# An antibody Fv against histone-lysine N-methyltransferase EHMT1

The target is EHMT1 from *Portunus trituberculatus*, possibly a single domain of it: MESSHPGNADELTGAMMKEKVTEELIIAVREGDEACMMLALTKDARPEVTVSNNAGKSECLVCIAATEGHDHLLPHLLQAGLSIEGGGTTDRTPLMLAAEKGHTLTVKALLTLGANSLKTDSGGKTVVVVTLVSRGYYR

The starting Fv, numbered sequentially along each chain: VH: QVQLQQPGAELVKPGASVKLSCKASGYISEKSFIHWVKQRPGHGLEWIGEINAYYGIINYNEKIQKKATLTADKSSSTAFMQLSSLTSEDSAVYYCARWNVGNGLDVWGAGTTVTVSS VL: DILLTQSPAILSVSPGERVSFSCRASQSVNRNLHWYQQRTNGSPRLLIKYASTLESGIPSRFSGSGSGTDFTLSINSVESEDIANYYCQQENSFPLTFGSGTKLEIK

Structure prediction before any mutation:
């Protein structure tokens, strides 16, 4: 007979569902799917989740939305308690990520939402370089 | 209540310049983009450009003849558009509008009617 | 520039009828398309944002659909206050562009 504890099984089932909806949240954010993102948040997904990037650093959902150019998701992610300045082990801010990828409308969104344009990464690079690009070099 | 205040009318002579104002009131963020849109009688809407005074960002519509210079005064929450070398084709209503994340141009001024009369 | 083509230029319908406005983009604008109403002597008013989301305070008889290049604004039961010009606008890329507009007339 398999060992089972009804209270533990209910807790494990709830934890498994939370991880499932959290993965749904990550996918929705990558795809820019606002409806699916909001549904996952309603189902108690963990918005503070981080995901590994190609450099082996972890990035929050705001960073992912910025990298993918999904400016319309940003207000909802902030309302869910995430920082406009990002999170995880990456030293790149969402503003730096959007600018690096050339997502002009997402850069505008981040600035409008109060992103700090003077922050530097560990290499001393700032979004000031990107601001010069946007003043007439953005095409 | 959030508003963008524009003067109602400006009468100017051909060849002159005019400076149009757009004053933000209420809780429009100083970090917002303000856009300018032209509408000639019987024509549609034409985007002129945008300005963000807090970050020093200005973008113009590169596909139209440059008539406009966008500036702003952060301390008075006022955006300005100067139109130069005016002709009768510059007679139009000029709107300012606030861009908001997730909403596009969700707050519009009442527009300033510029009449260039000989 | 992304050209937005609105058709027809004029819609003439009776009160209570359903009406649809077409906007076609010359290249994909994803979902970065908005709809505005402009009544005679009025400023543009945002109706539909990001193709399909109803702006706060806009009556539920208005709806939007589409993505990519083909977009539709609909009014499911036209009222006399809906007499206006209707414009689509893309914000996918610079310069921002507006459609030529569709005028709604009520018989």
């Amino acid at each position: 007979m398999e060992s089972s504890h009804p209270g533990n099984a209910d807790e494990l089932t709830g934890a498994m569902m939370k991880e499932k909806v959290t993965e749904e949240l990550i996918i929705a954010v990558r795809e820019g799917d606002e409806a699916c993102m909001m549904l996952a948040l309603t189902k108690d997904a963990r918005p503070e989740v981080t995901v590994s990037n190609n450099a082996g650093k972890s990035e929050c959902l705001v960073c992912i939305a910025a990298t993918e150019g999904h400016d319309h998701l940003l207000p909802h992610l902030l309302q869910a308690g995430l920082s406009i300045e990002g999170g995880g082990t990456t030293d790149r801010t969402p503003l730096m990520l959007a600018a690096e990828k050339g997502h002009t409308l997402t850069v505008k969104a981040l600035l409008t939402l109060g992103a700090n344009s003077l922050k530097t990464d560990s290499g001393g690079k700032t979004v000031v370089v990107v601001t010069l690009v946007s003043r007439g070099y953005y095409r | 209540q959030v508003q963008l205040q524009q003067p109602g009318a400006e009468l100017v002579k051909p060849g002159a310049s005019v400076k149009l104002s757009c004053k933000a009131s209420g809780y429009i963020s100083e970090k917002s983009f303000i856009h300018w849109v032209k509408q000639r009688p019987g024509h549609g809407l034409e985007w002129i450009g945008e300005i963000n005074a807090y970050y020093g960002i200005i973008n113009y519509n590169e596909k139209i003849q440059k008539k406009a210079t966008l500036t702003a005064d952060k301390s008075s929450s006022t955006a300005f558009m100067q139109l130069s070398s005016l002709t009768s084709e510059d007679s139009a209503v000029y709107y300012c509008a606030r861009w908001n994340v997730g909403n596009g141009l969700d707050v519009w001024g009442a527009g300033t009617t510029v009449t260039v009369s000989s | 520039d992304i050209l937005l083509t609105q058709s027809p230029a004029i819609l003439s319908v009776s009160p209570g009828e359903r009406v649809s406005f077409s906007c076609r983009a010359s290249q994909s604008v994803n979902r970065n398309l908005h709809w505005y109403q402009q009544r005679t002597n009025g400023s543009p008013r945002l109706l539909i944002k990001y193709a399909s989301t109803l702006e706060s305070g806009i009556p539920s008889r208005f709806s939007g659909s589409g993505s990519g290049t083909d977009f539709t604004l609909s009014i499911n039961s036209v009222e006399s206050e809906d007499i206006a010009n209707y414009y689509c606008q893309q914000e996918n890329s610079f310069p921002l562009t507006f459609g030529s507009g569709t005028k709604l007339e009520i018989k």

All structures here are computed, and every statement about binding rests on a prediction rather than a measurement.

## 1. VH Trp99Gln

With VH Trp99Gln, the modelled interaction gets weaker. In the starting design, this CDR-H3 tryptophan lies against the target's Lys108 and Ala109, whereas the mutant cannot be placed reliably. Glutamine probably lacks the broad surface needed to cover the lysine's hydrocarbon stem. Trp99 stays.

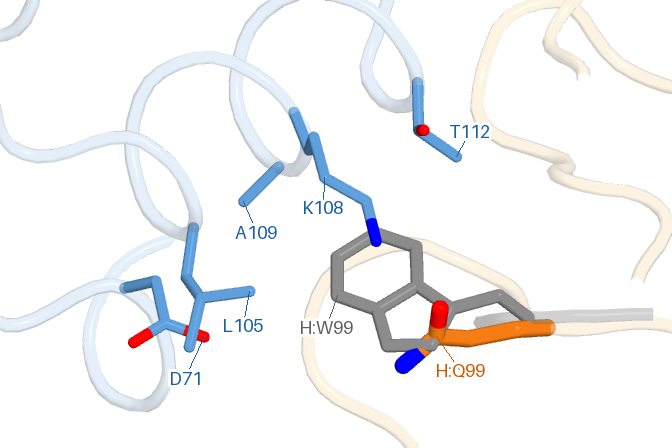
VH Trp99Gln laid onto the starting pose near target Lys108 and Ala109, with the old side chain gray, the new one orange and target residues blue. Here and below, any dashes link polar atoms that lie close in one sampled model; a bond that most other predictions lack is treated as absent in the text.

## 2. VH Val101Leu

VH Val101Leu is expected to hurt. The valine, also in CDR-H3, nestles among target Pro75, Ala109, Thr112 and Leu113, a largely nonpolar patch on the helices. With leucine the pose becomes uncertain, which suggests that the longer side chain does not fit. Valine is retained.

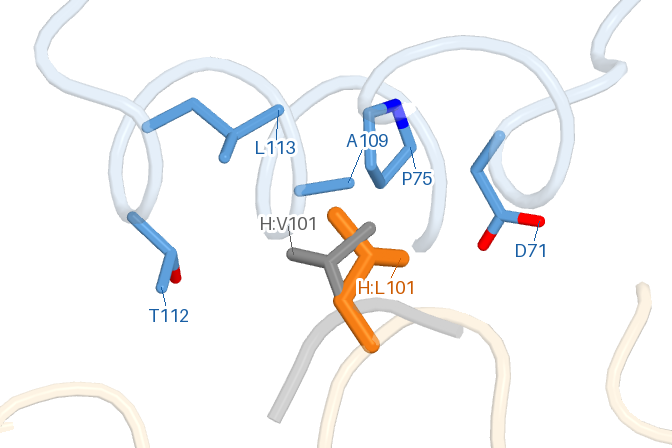
VH Val101Leu beside target Pro75, Ala109, Thr112 and Leu113.

## 3. VH Phe33Trp

VH Phe33Trp brings a predicted gain. The CDR-H1 phenylalanine rests against target Lys108. Tryptophan keeps that contact and extends to Thr112, adding a hydrogen bond, so its larger ring and indole NH plausibly explain the benefit.

Elsewhere, VL Phe94 reaches target Leu105, while hydrogen bonds disappear between VH Tyr55 and the target's Ala115 backbone and between VL Tyr50 and target Asp71. This mutant becomes the best design so far.

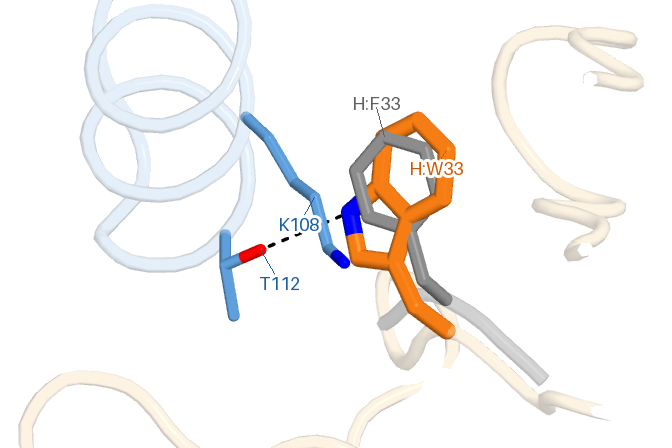
VH Phe33Trp with target Lys108 and Thr112.

## 4. VH Val101Thr

The VH Val101Thr mutant comes out behind in the prediction. Threonine still meets target Pro75, Ala109 and Leu113 and hydrogen-bonds to the Ala109 backbone, but loses Thr112. Although it resembles valine in shape, its hydroxyl may cost more to bury than the new bond repays. The substitution is dropped.

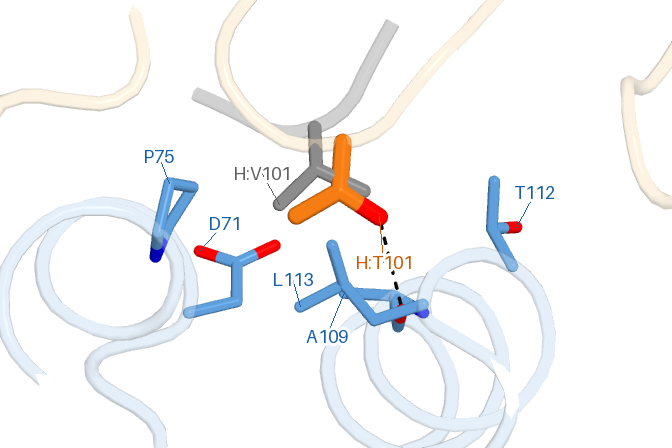
VH Val101Thr among target Pro75, Ala109, Thr112 and Leu113.

## 5. VH Val101Gln

VH Val101Gln is predicted to bind much more weakly. Valine's snug arrangement against target Pro75, Ala109, Thr112 and Leu113 gives way to a complex with no dependable geometry. Glutamine is both longer and polar, probably combining the drawbacks of leucine and threonine, and it is discarded.

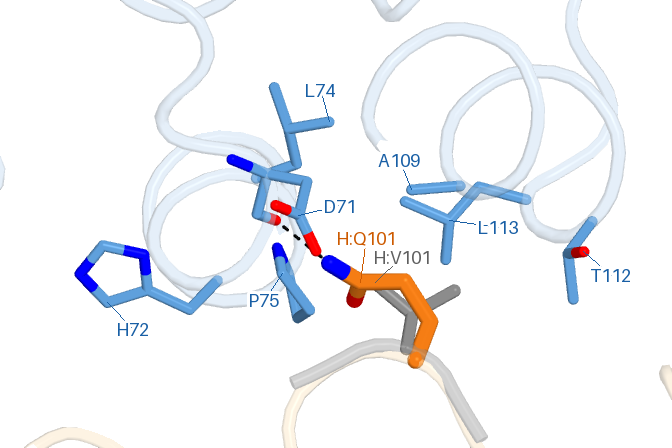
VH Val101Gln near target Pro75, Ala109, Thr112 and Leu113.

## 6. VH Asn59His

A predicted loss follows VH Asn59His. Both side chains at this CDR-H2 position touch target Tyr137, and the mutant even restores the hydrogen bond from VL Tyr50 to target Asp71. The contacts do not explain the loss. Asn59 remains.

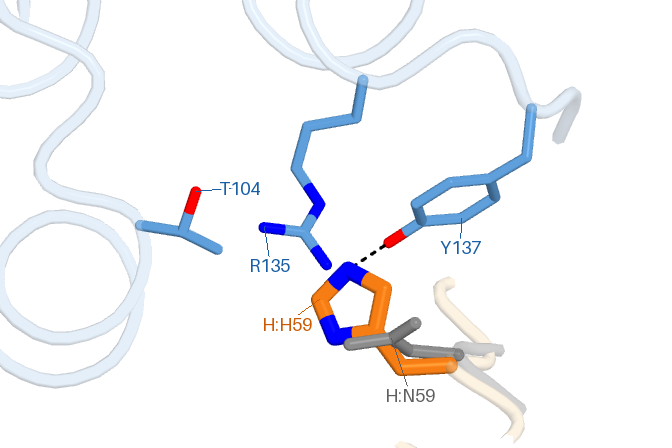
VH Asn59His with target Thr104, Arg135 and Tyr137.

## 7. VH Gly102Ala

VH Gly102Ala makes the modelled interaction far weaker. The CDR-H3 glycine only grazes target His72, yet adding a methyl group leaves the pose unresolved. There may be no room for a side chain, or the loop may need a backbone conformation that favors glycine. Gly102 is kept.

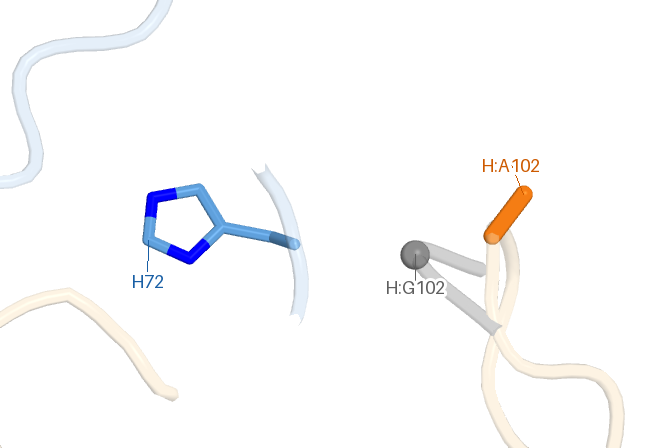
VH Gly102Ala next to target His72.

## 8. VL Phe94Tyr

VL Phe94Tyr is expected to help. In CDR-L3, either ring lies against target Thr104 and Leu105, while in the mutant VH Asn59 loses contact with target Tyr137. The added hydroxyl may suit a partly exposed edge, but no new bond accounts for the gain. Tyr94 joins VH Trp33 in the best design so far.

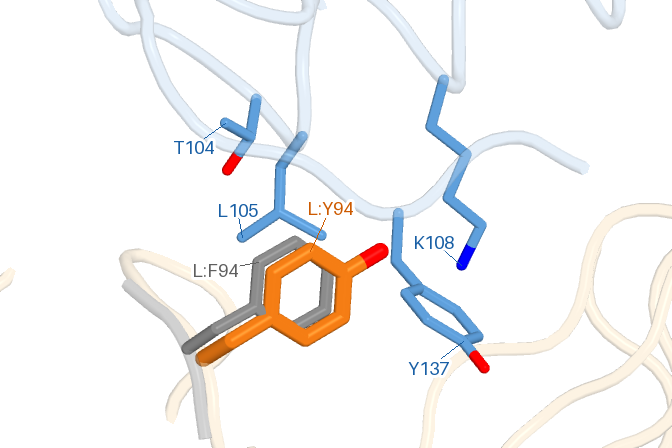
VL Phe94Tyr with target Thr104, Leu105, Lys108 and Tyr137.

## 9. VL Tyr50Phe

The modelled interaction weakens with VL Tyr50Phe. This CDR-L2 ring leans on target His72 with or without its hydroxyl. The tyrosine hydrogen-bonds to target Asp71 in some earlier models, though not in the best design so far, so losing that option is only a tentative explanation. Tyrosine stays.

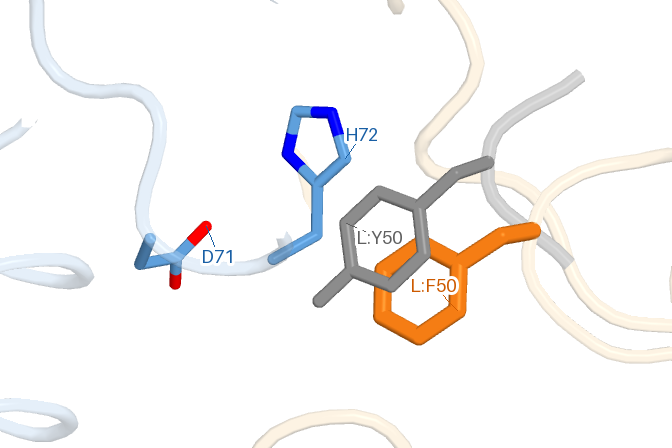
VL Tyr50Phe beside target Asp71 and His72.

## 10. VL Leu96Met

VL Leu96Met falls behind in the prediction. Leucine and methionine both reach target Leu105 from CDR-L3, so the contacts offer no clear reason. The more flexible methionine may simply be costlier to hold in place. It is not adopted.

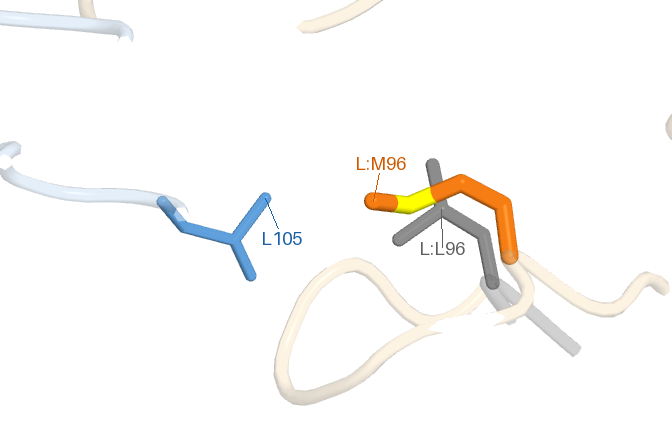
VL Leu96Met against target Leu105.

## 11. VH Val101Ile

VH Val101Ile gives a large predicted loss. Isoleucine touches the same target residues as valine, but the Fv shifts. VH Lys31 and Tyr55 gain contacts around target Gly114, Ala115 and Ser117, while VL Tyr50 leaves target His72 and VL Tyr94 leaves target Leu105.

VL Glu91 also moves away from the like charge of target Asp71, without rescuing the result. As with leucine, one extra carbon seems too much for this site, and valine is kept.

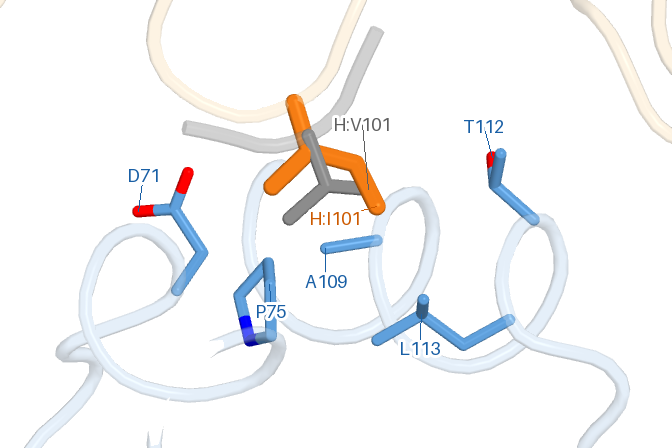
VH Val101Ile amid target Pro75, Ala109, Thr112 and Leu113.

## 12. VH Lys31Asn

The VH Lys31Asn mutant is predicted to bind more tightly. By now the CDR-H1 lysine merely brushes target Thr112 and Gly114, whereas asparagine settles against Thr112. A short, neutral side chain may fit this helix end better.

The change also reaches farther: VL Asn30 gains a hydrogen bond to the target's Glu68 backbone, VH Tyr55 lets go of target Leu111, and VH Trp99 loses target Ala109. Asn31 is carried forward in the new best design so far.

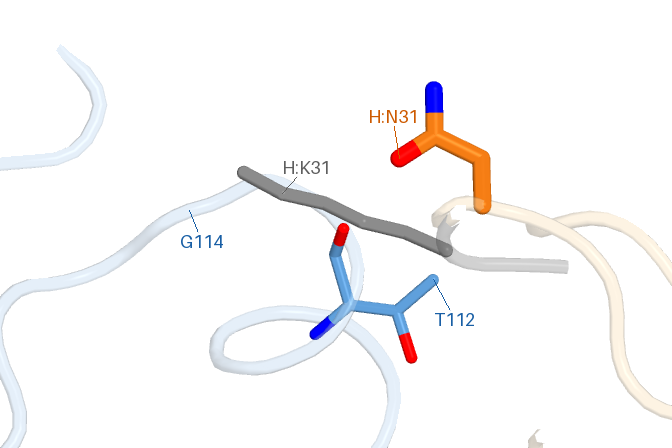
VH Lys31Asn near target Thr112 and Gly114.

## 13. VL Asn32Lys

VL Asn32Lys leaves the predicted binding about the same. The CDR-L1 asparagine skims target Gly69, Asp71 and His72. Lysine forms a salt bridge with Asp71 and hydrogen bonds to Thr106 and the Gly69 backbone, but VL Glu91 loses target Leu105. That loss, along with the cost of stripping water from a charge, may cancel the new bonds. Asn32 stays.

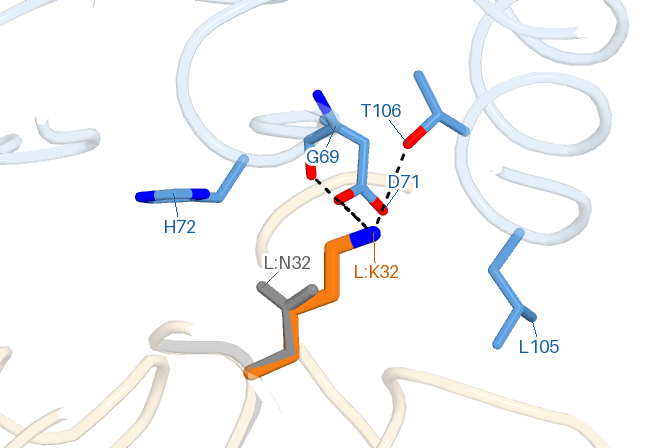
VL Asn32Lys with target Gly69, Asp71, His72 and Thr106.

## 14. VH Ile58Thr

The prediction hardly moves with VH Ile58Thr. The CDR-H2 isoleucine has only a glancing contact with target Gly136, and threonine has no lasting partner, although neighboring VH Ile57 picks up target Leu132. The position appears peripheral, and the substitution is not kept.

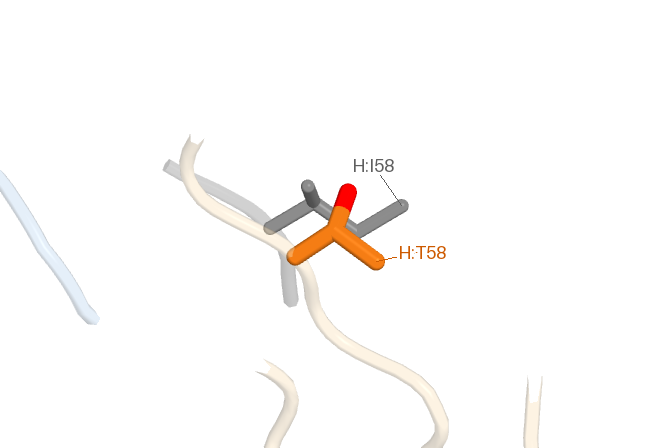
VH Ile58Thr, with no target residue close enough to show.

## 15. VH Ile57Leu

VH Ile57Leu is roughly neutral in the prediction. Leucine gives up the contact that isoleucine makes from CDR-H2 to target Tyr137, while VH Tyr55 comes against target Thr112 and hydrogen-bonds to its backbone. These changes may offset each other, or both may matter little. Ile57 remains.

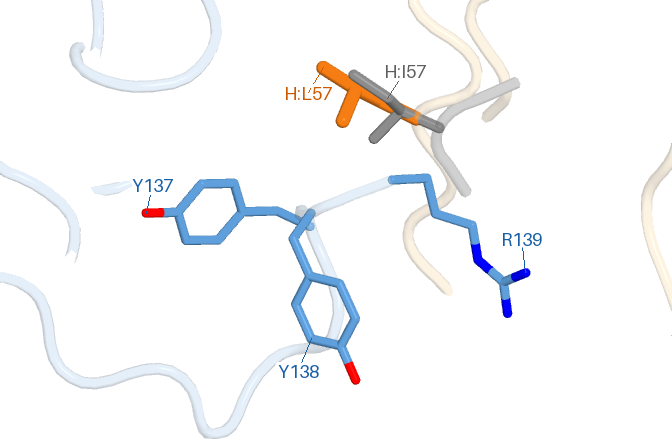
VH Ile57Leu near target Tyr137, Tyr138 and Arg139.

## 16. VL Ala51Ile

With VL Ala51Ile, the modelled interaction gets stronger. Neither residue makes sustained contact with the target from this CDR-L2 position, so the effect is presumably indirect. VL Asn32 gains a hydrogen bond to target Asp71, and VL Thr53 loses one to target Glu34. The bulkier side chain may reposition the neighboring loops. This mutant is now the best design so far.

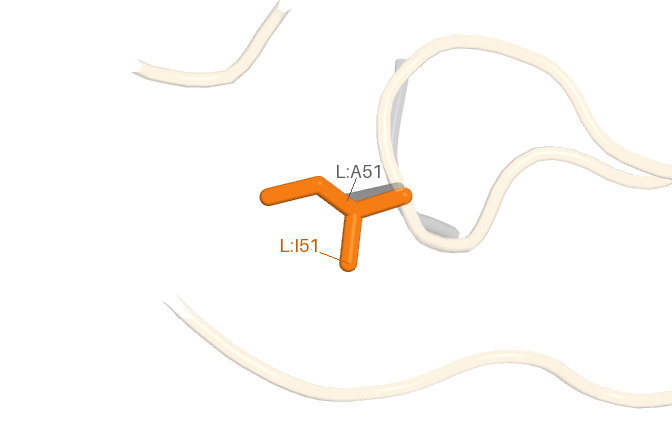
VL Ala51Ile, with no target residue near enough to draw.

## 17. VL Arg31Tyr

VL Arg31Tyr is expected to hurt considerably. The CDR-L1 arginine lies against target Gly32 and His72 and hydrogen-bonds to the Gly32 backbone. Tyrosine preserves the packing but not the bond. VL Asn30 also loses its bond to the target's Glu68 backbone, and VL Tyr50 no longer rests against target Asp71.

Gains by VH Asn31 and Trp33 around target Leu111 and Thr112 do not compensate. Arginine's hydrogen-bond donors and positive charge probably suit this acidic region, and it is retained.

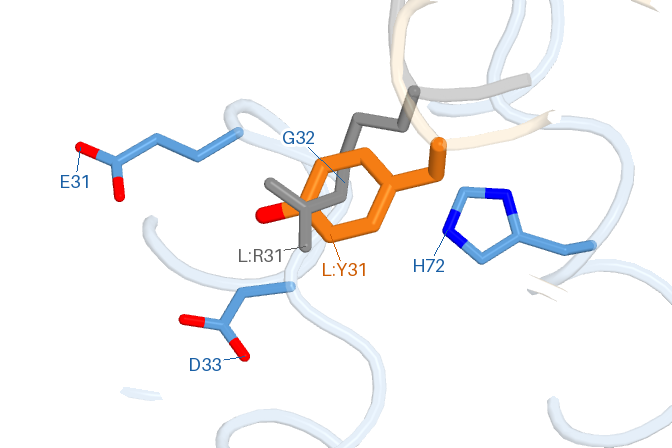
VL Arg31Tyr with target Glu31, Gly32, Asp33 and His72.

## The final design

The best design overall carries VH Lys31Asn/Phe33Trp and VL Ala51Ile/Phe94Tyr. It comes out far ahead of the starting Fv in the prediction, and its interface is modelled with confidence.

Its sequence is: VH: QVQLQQPGAELVKPGASVKLSCKASGYISENSWIHWVKQRPGHGLEWIGEINAYYGIINYNEKIQKKATLTADKSSSTAFMQLSSLTSEDSAVYYCARWNVGNGLDVWGAGTTVTVSS VL: DILLTQSPAILSVSPGERVSFSCRASQSVNRNLHWYQQRTNGSPRLLIKYISTLESGIPSRFSGSGSGTDFTLSINSVESEDIANYYCQQENSYPLTFGSGTKLEIK

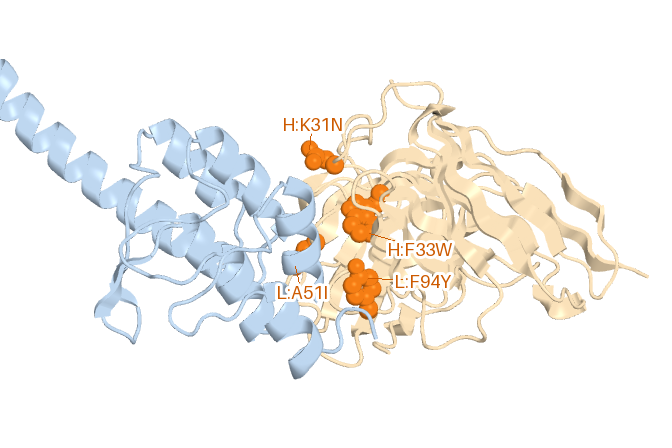
The final complex, with the target pale blue, the Fv pale orange and the side chains that differ from the start as orange spheres.

## What the target asks of a binder

Along the target helix bearing Lys108 and Thr112, the predictions favor large aromatic side chains. VH Trp33 and Trp99 lie against Lys108, and VH Glu50 pairs with its charge. Trp33 also hydrogen-bonds to Thr112, where VH Asn31 is preferred to lysine. Nearby, VL Tyr94 covers target Thr104 and Leu105, and leucine fares better than methionine at VL position 96.

The patch formed by target Pro75, Ala109, Thr112 and Leu113 appears to need a small, nonpolar side chain. Valine at VH position 101 outperforms every replacement tried, with glycine favored next door.

Around target Gly32, Glu68, Gly69, Asp71 and His72, the models favor hydrogen-bond donors, supplied by VL Asn30, Arg31, Asn32 and Tyr50. Isoleucine at VL position 51 may support them from behind.

The predictions argue against enlarging VH Val101 or Gly102, making Val101 polar, replacing VH Trp99 with glutamine or VH Asn59 with histidine, and removing the donor groups of VL Arg31 or Tyr50. They show no benefit from the substitutions tried at VH positions 57 and 58, nor from a salt bridge at VL position 32: a new bond does not by itself ensure a predicted gain.